The target was protein bL9 of the large ribosomal subunit, from Pseudomonadota. Its site combined an aromatic patch with a stretch rich in charged side chains, and the starting binder was a helical miniprotein of 65 residues.

Target sequence: MLKVVLLEKIKKNWDIGSIVSVKNGFARNFLIPSNKAKIATKQNIEEISLKKASLEAKDQEFKQKQEKIAEKIKSLTYTKEIASKDNGELFGSISVSDIFTYLKDQDLNIEKKMIKLGEKIKISGNHNVEIDLHPELSCTLNIEILSPKSSS

Starting binder: SDDARARFESVMLSLVREGLANDNPEQKRVLRRLARESGDPEFRRLLLGFVRIVDPDDAAEAASQ

This is the structural model for those sequences.
Amino acid sequence: MLKVVLLEKIKKNWDIGSIVSVKNGFARNFLIPSNKAKIATKQNIEEISLKKASLEAKDQEFKQKQEKIAEKIKSLTYTKEIASKDNGELFGSISVSDIFTYLKDQDLNIEKKMIKLGEKIKISGNHNVEIDLHPELSCTLNIEILSPKSSS
Amino acid sequence: SDDARARFESVMLSLVREGLANDNPEQKRVLRRLARESGDPEFRRLLLGFVRIVDPDDAAEAASQ
């Protein structure tokens, strides 16, 4: 187990400045390299404690910006035409990159890691994709895939 | 690769939020299931690579010093 001090809110009770114990491999291979935490040395704890109010204020400001993005996403439908087989299986797919590019084209700048897509979308019809904009805020993007009839 | 990295980070964050950051047996089970179900070889490689580094015995990385 390794004690780390958090640089961002990750979930309930894992707030900025919280000290949590995590398996060494998980901390060293995910939390620390992604700048979500630092090793809980006395110096790091003191440094983060002094910055806590500023970091929390920046997080609330970020959350407010993300709330506006969420409202816009709720009103959007990402519509795309992709040829399909008779069973609805696409001759293509919609990936995280495709969704990211669509949202960027709507002047909505989010990170790809915020897009929760388990598998590429490979079936026609309506799909809902969760967007995790902030630990306390998520929304759903509606995706409609239209399959024009193939001409043979 | 950029999509695979983003999906991987999303999975890692989900593990923390589900309370699995310190439950190595359940972490490994979830990651192996996702790797088995994925058709993306790069995403599968990232998941299985992390499974290999997440040592249930943290001593494997440090304690042999």

The binder's first helix ran from target K112 and E119 across target F30 to I10 and W14. The following loop, the second helix and the third helix gathered around target F26. All structures and effects on binding described here were computed, and none was measured.

## Variant 1: V54L

With V54L in the third helix, the binder was far less likely to bind, by the model. V54 had made no steady contact with the target, yet the leucine variant could not be placed reliably at all. The larger side chain may have disturbed the binder's own packing. The starting binder remained the working design.

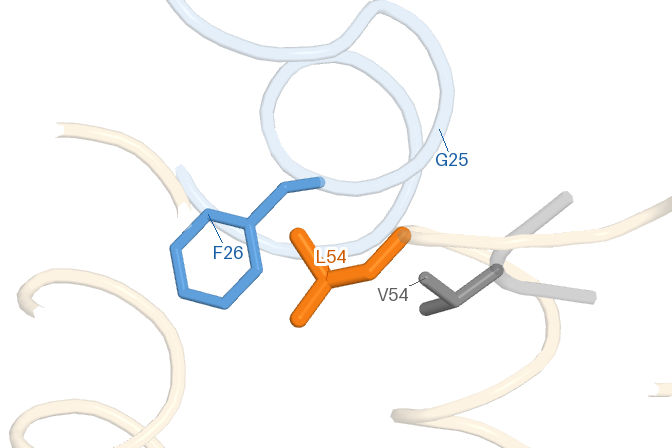
V54L laid onto the earlier pose near target G25 and F26, with the old side chain gray, the new one orange and target residues blue. These views use one predicted model apiece and draw its polar contacts as dashes; a bond that most other predictions lack is treated as absent in the text.

## Variant 2: S14D, Q27K, S64A

Together, S14D, Q27K and S64A made predicted binding far more likely. In the first helix, S14 had only grazed target K116, whereas D14 formed a salt bridge with it, despite lying near the like charge of target D132. K27 rested on target F26 as Q27 had, and position 64 stayed off the interface. Binder F50 also reached target F30. The new charge pair was a plausible cause, though it was not tested alone. All three substitutions entered the working design.

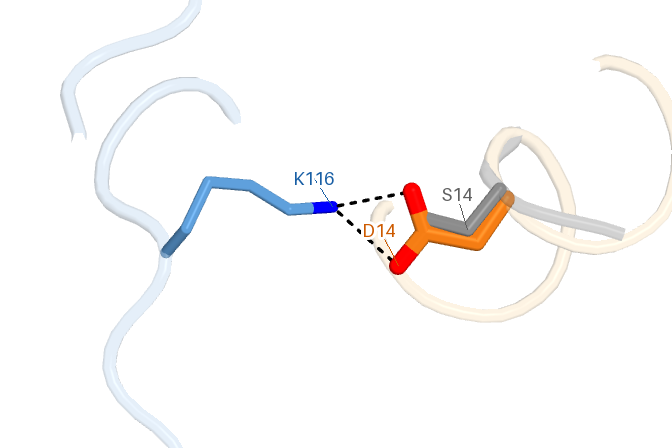
S14D beside target K116.

## Variant 3: L46Q

The model rated L46Q, in the third helix, far less likely to bind. Neither side chain made steady target contact, but binder D2 lost its salt bridge to target K112, and binder R7 and E9 slipped off target G118 and F30, respectively. A polar glutamine may have loosened the hydrophobic core that positioned the first helix. L46 was kept.

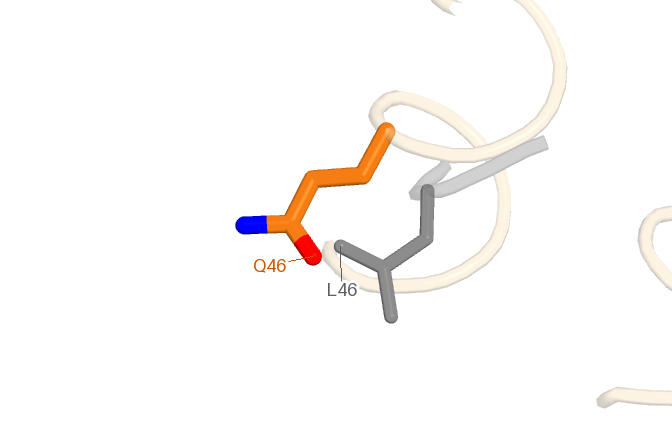
L46Q, with the old binder laid onto the new pose and no target residue close enough to draw.

## Variant 4: M12Y, F50N, I53T

Combining M12Y, F50N and I53T left the binder far less likely to bind in the model, with no dependable pose. Binder M12 had lain against target F30, binder F50 against target F26, N29 and F30, and binder I53 against target N29. Smaller polar residues at 50 and 53 probably stripped hydrophobic cover from this patch, although the tyrosine could also have contributed. The variant was dropped.

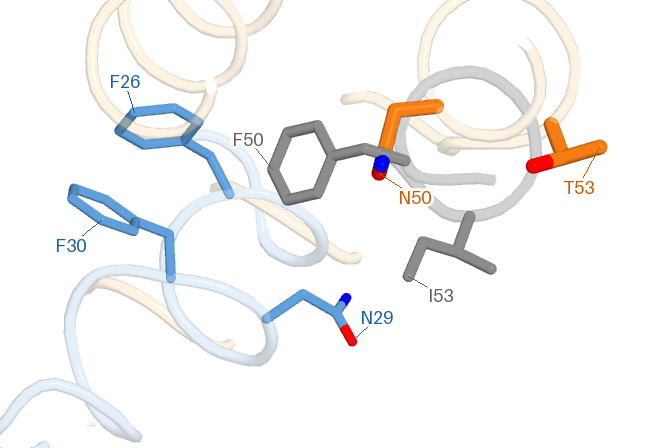
F50N and I53T laid onto the earlier pose, with target F26, N29 and F30.

## Variant 5: A6S

A6S lowered the computed likelihood of binding. Alanine in the first helix had sat against target K112, and serine touched both K112 and K113 without gaining a hydrogen bond. Alanine may better suit both the helix and the hydrocarbon stem of a lysine, and it was retained.

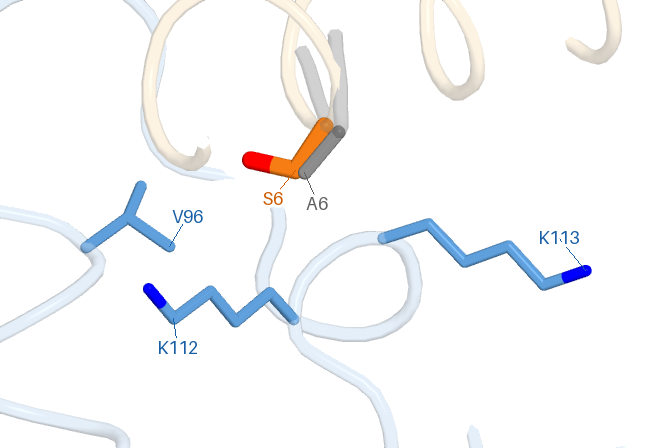
A6S with target V96, K112 and K113.

## Variant 6: P25S, P56A

After P25S and P56A, the binder was more likely to bind, by the model. Neither position, in the second and third helices respectively, contacted the target steadily before or after. However, binder I53 and D57 now met target G25, and D57 hydrogen-bonded to its backbone. Removing one or both prolines may have let the third helix settle closer. The working design took both substitutions.

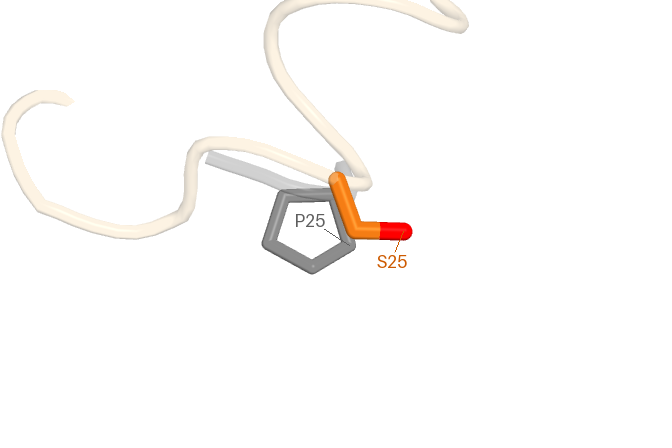
P25S, with no target residue close enough to draw.

## Variant 7: K27Q, F50I

The pair K27Q and F50I made binding far less likely, according to the model. Position 27 stayed against target F26, but I50 only brushed target N29, where phenylalanine had spanned F26, N29 and F30. Losing the ring seemed the likelier cause, though the reversion at 27 also removed a charge. Neither was adopted.

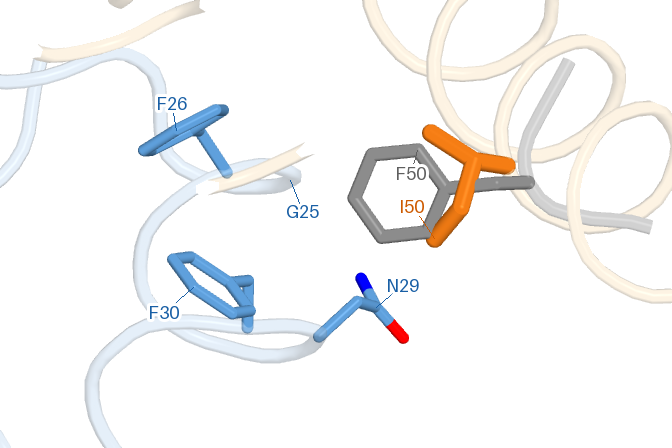
F50I with target G25, F26, N29 and F30.

## Variant 8: A6F, D14E, A21V

A variant carrying A6F, D14E and A21V was predicted to be less likely to bind. F6 added contact with target K113, E14 kept the salt bridge to target K116, and V21 in the loop reached beyond target F26 to W14 and V22. Meanwhile, binder D2 lost its salt bridge to target K112, and binder S10 its hydrogen bond to target K116. The added bulk may have shifted the first helix. The working design was unchanged.

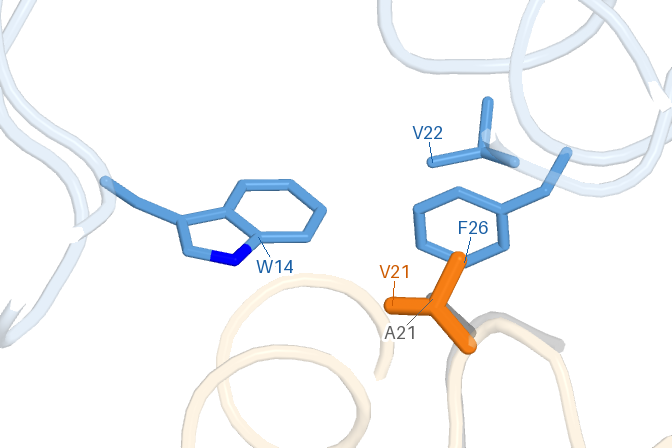
A21V with target W14, V22 and F26.

## Variant 9: R7H, S10E, I53M

Predicted binding became less likely with R7H, S10E and I53M. Arginine had paired with target E119 and hydrogen-bonded to the backbone of target G118, while the shorter, mostly neutral histidine made no lasting contact. E10 replaced a hydrogen bond to target K116 with a salt bridge, but neighbouring binder E9 lost its bridges to target K36 and K113. M53 kept target N29 and gave up G25. The new charge pair apparently did not offset these losses, and the set was discarded.

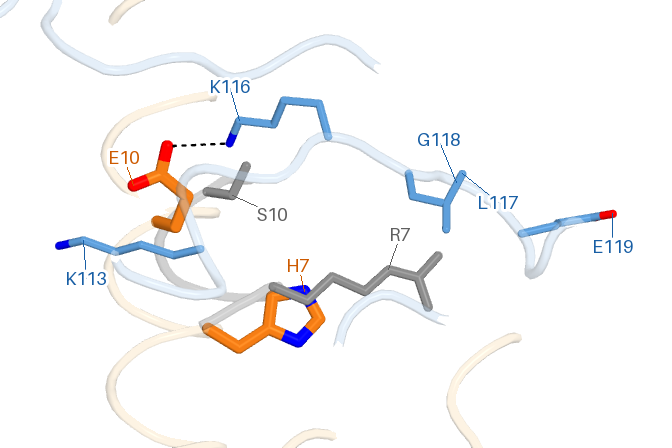
S10E and R7H with target K113, K116, G118 and E119.

## Variant 10: D14E, F50L

By the model, D14E with F50L was far less likely to bind. E14 still bridged to target K116, but L50 had no steady hold on the target, and binder E9 also left target F30. As with isoleucine, an aliphatic side chain seemed unable to replace the ring, although D14E may have shared the blame. D14 and F50 stayed.

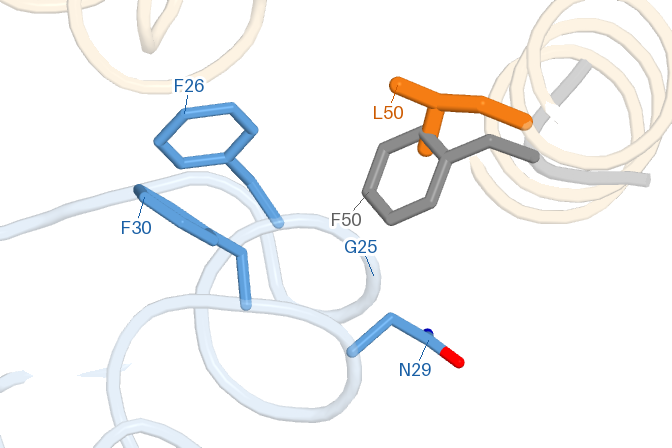
F50L with target G25, F26, N29 and F30.

## Variant 11: G19N

G19N left the binder about as likely to bind, by the model. The loop glycine had scarcely reached target K11, and asparagine hydrogen-bonded to it. Such a bond may gain little when it merely replaces bonds to water. The working design kept glycine.

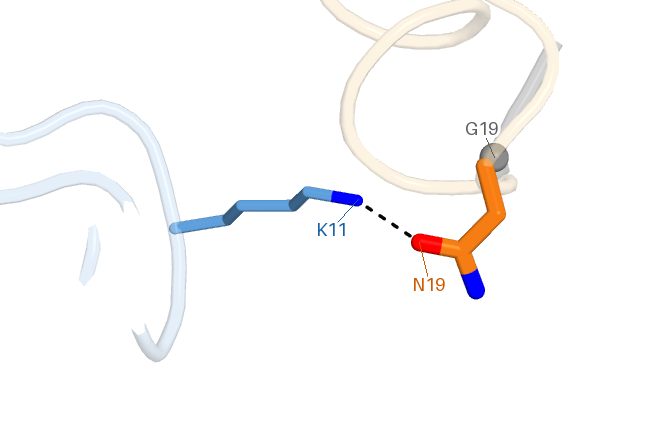
G19N beside target K11.

## Variant 12: A21K

The model judged A21K less likely to bind. Lysine kept the contact with target F26 and added W14, but brought its positive charge near target K11. Binder V16 lost its packing against that lysine, and binder F50 came away from target F30. Repulsion or crowding could explain the result, and crowding would also fit the earlier valine variant. A21 was retained.

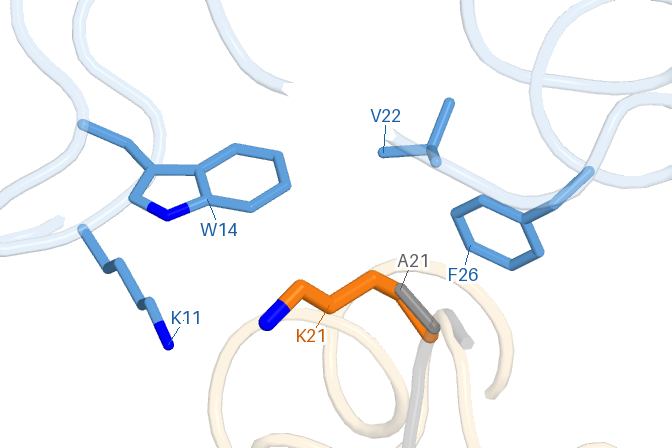
A21K with target K11, W14, V22 and F26.

## Variant 13: V16I

The computed likelihood of binding hardly moved with V16I, in the first helix. Both residues nestled among target I10, K11, W14 and F26 and made a backbone hydrogen bond to K11. This hydrophobic patch appeared to accept the extra carbon without rewarding it, so valine stayed.

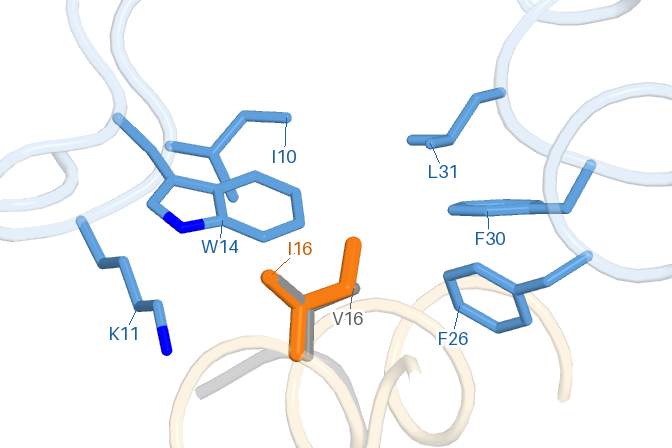
V16I with target I10, K11, W14 and F26.

## Variant 14: E9Y

With E9Y, the first helix yielded a binder that the model found less likely to bind. Glutamate had formed salt bridges with target K36 and K113 while leaning on target F30. Tyrosine touched the same residues but offered the lysines only neutral hydrogen bonds. Binder S10 also lost its bond to target K116, and binder F50 its contact with target F30. A carboxylate probably suited these lysines better, and E9 was kept.

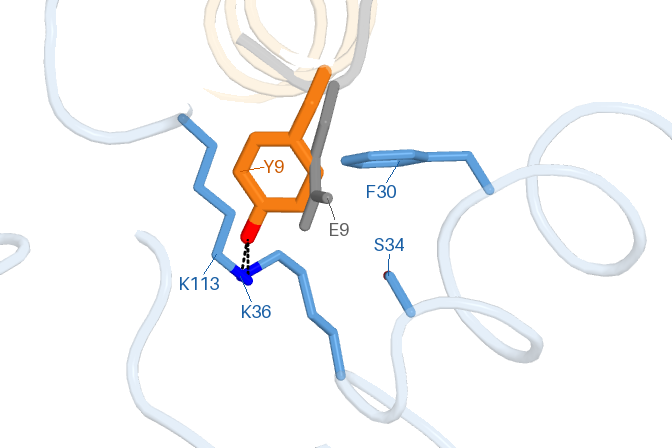
E9Y with target F30, K36 and K113.

## Variant 15: N22S

N22S, in the loop, made the binder more likely to bind, by the model. Asparagine had contacted target M1, V22 and K23 and hydrogen-bonded to the backbone of target S21 and K23. Serine touched only M1. However, binder A21 now met target V22 and formed a backbone-to-backbone hydrogen bond with target K23, and binder L15 reached target F26. The smaller residue may have let the loop seat more closely, outweighing losses that included the salt bridge from binder E9 to target K36. S22 joined the working design.

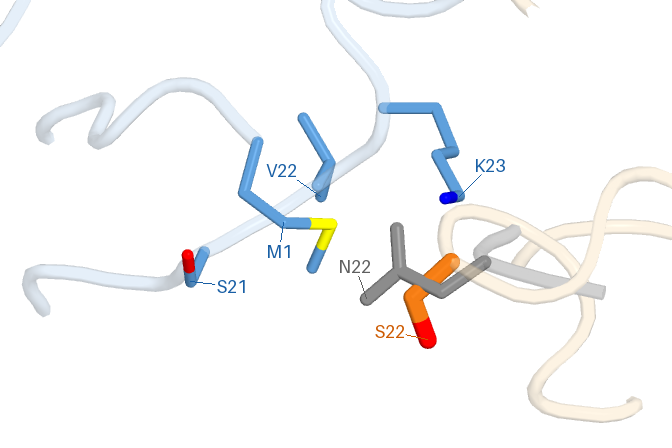
N22S with target M1, S21, V22 and K23.

## Variant 16: I53L

I53L was about as likely to bind as the working design, in the model's estimate. Leucine held target N29 but not G25, and binder L15 and D57 lost contact with target F26 and N24, respectively. These contacts seemed to matter little here. Isoleucine was retained.

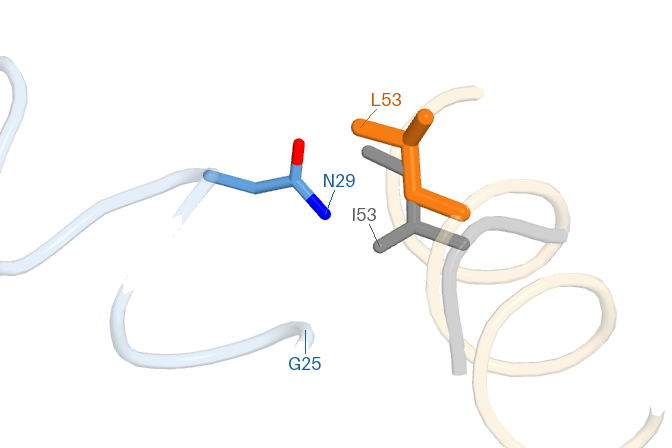
I53L with target G25 and N29.

## What the target wants

The best design carried S14D, N22S, P25S, Q27K, P56A and S64A, and was predicted to be far more likely to bind than the start, with a confidently modelled interface.

Final binder: SDDARARFESVMLDLVREGLASDNSEKKRVLRRLARESGDPEFRRLLLGFVRIVDADDAAEAAAQ

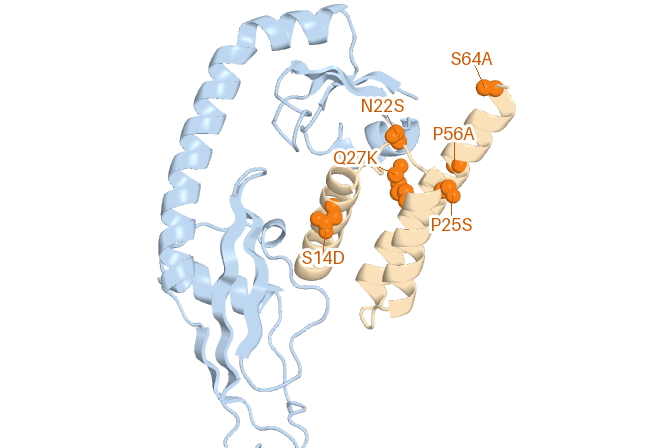
The final complex, with the target pale blue, the binder pale orange and side chains that differ from the start as orange spheres.

The predictions favored hydrophobic cover over target F26 and F30, supplied by binder M12, L13, L15, V16 and F50. Every variant lacking the aromatic ring at 50 fared far worse, though each carried other substitutions too. Valine or isoleucine served at 16, and isoleucine or leucine at 53.

Around this patch, the favored design matched the target's charges. Acidic binder residues at 3, 9 and 14 faced target K112, K113 and K116, and binder arginines at 7 and 17 faced target E119 and D132. Small side chains were preferred at binder positions 6, 21 and 22, and removing the prolines at 25 and 56 together helped.

The predictions argued against serine at binder position 6, tyrosine at 9 and lysine at 21. They also disfavored making L46 polar or enlarging V54, even though neither held the target directly.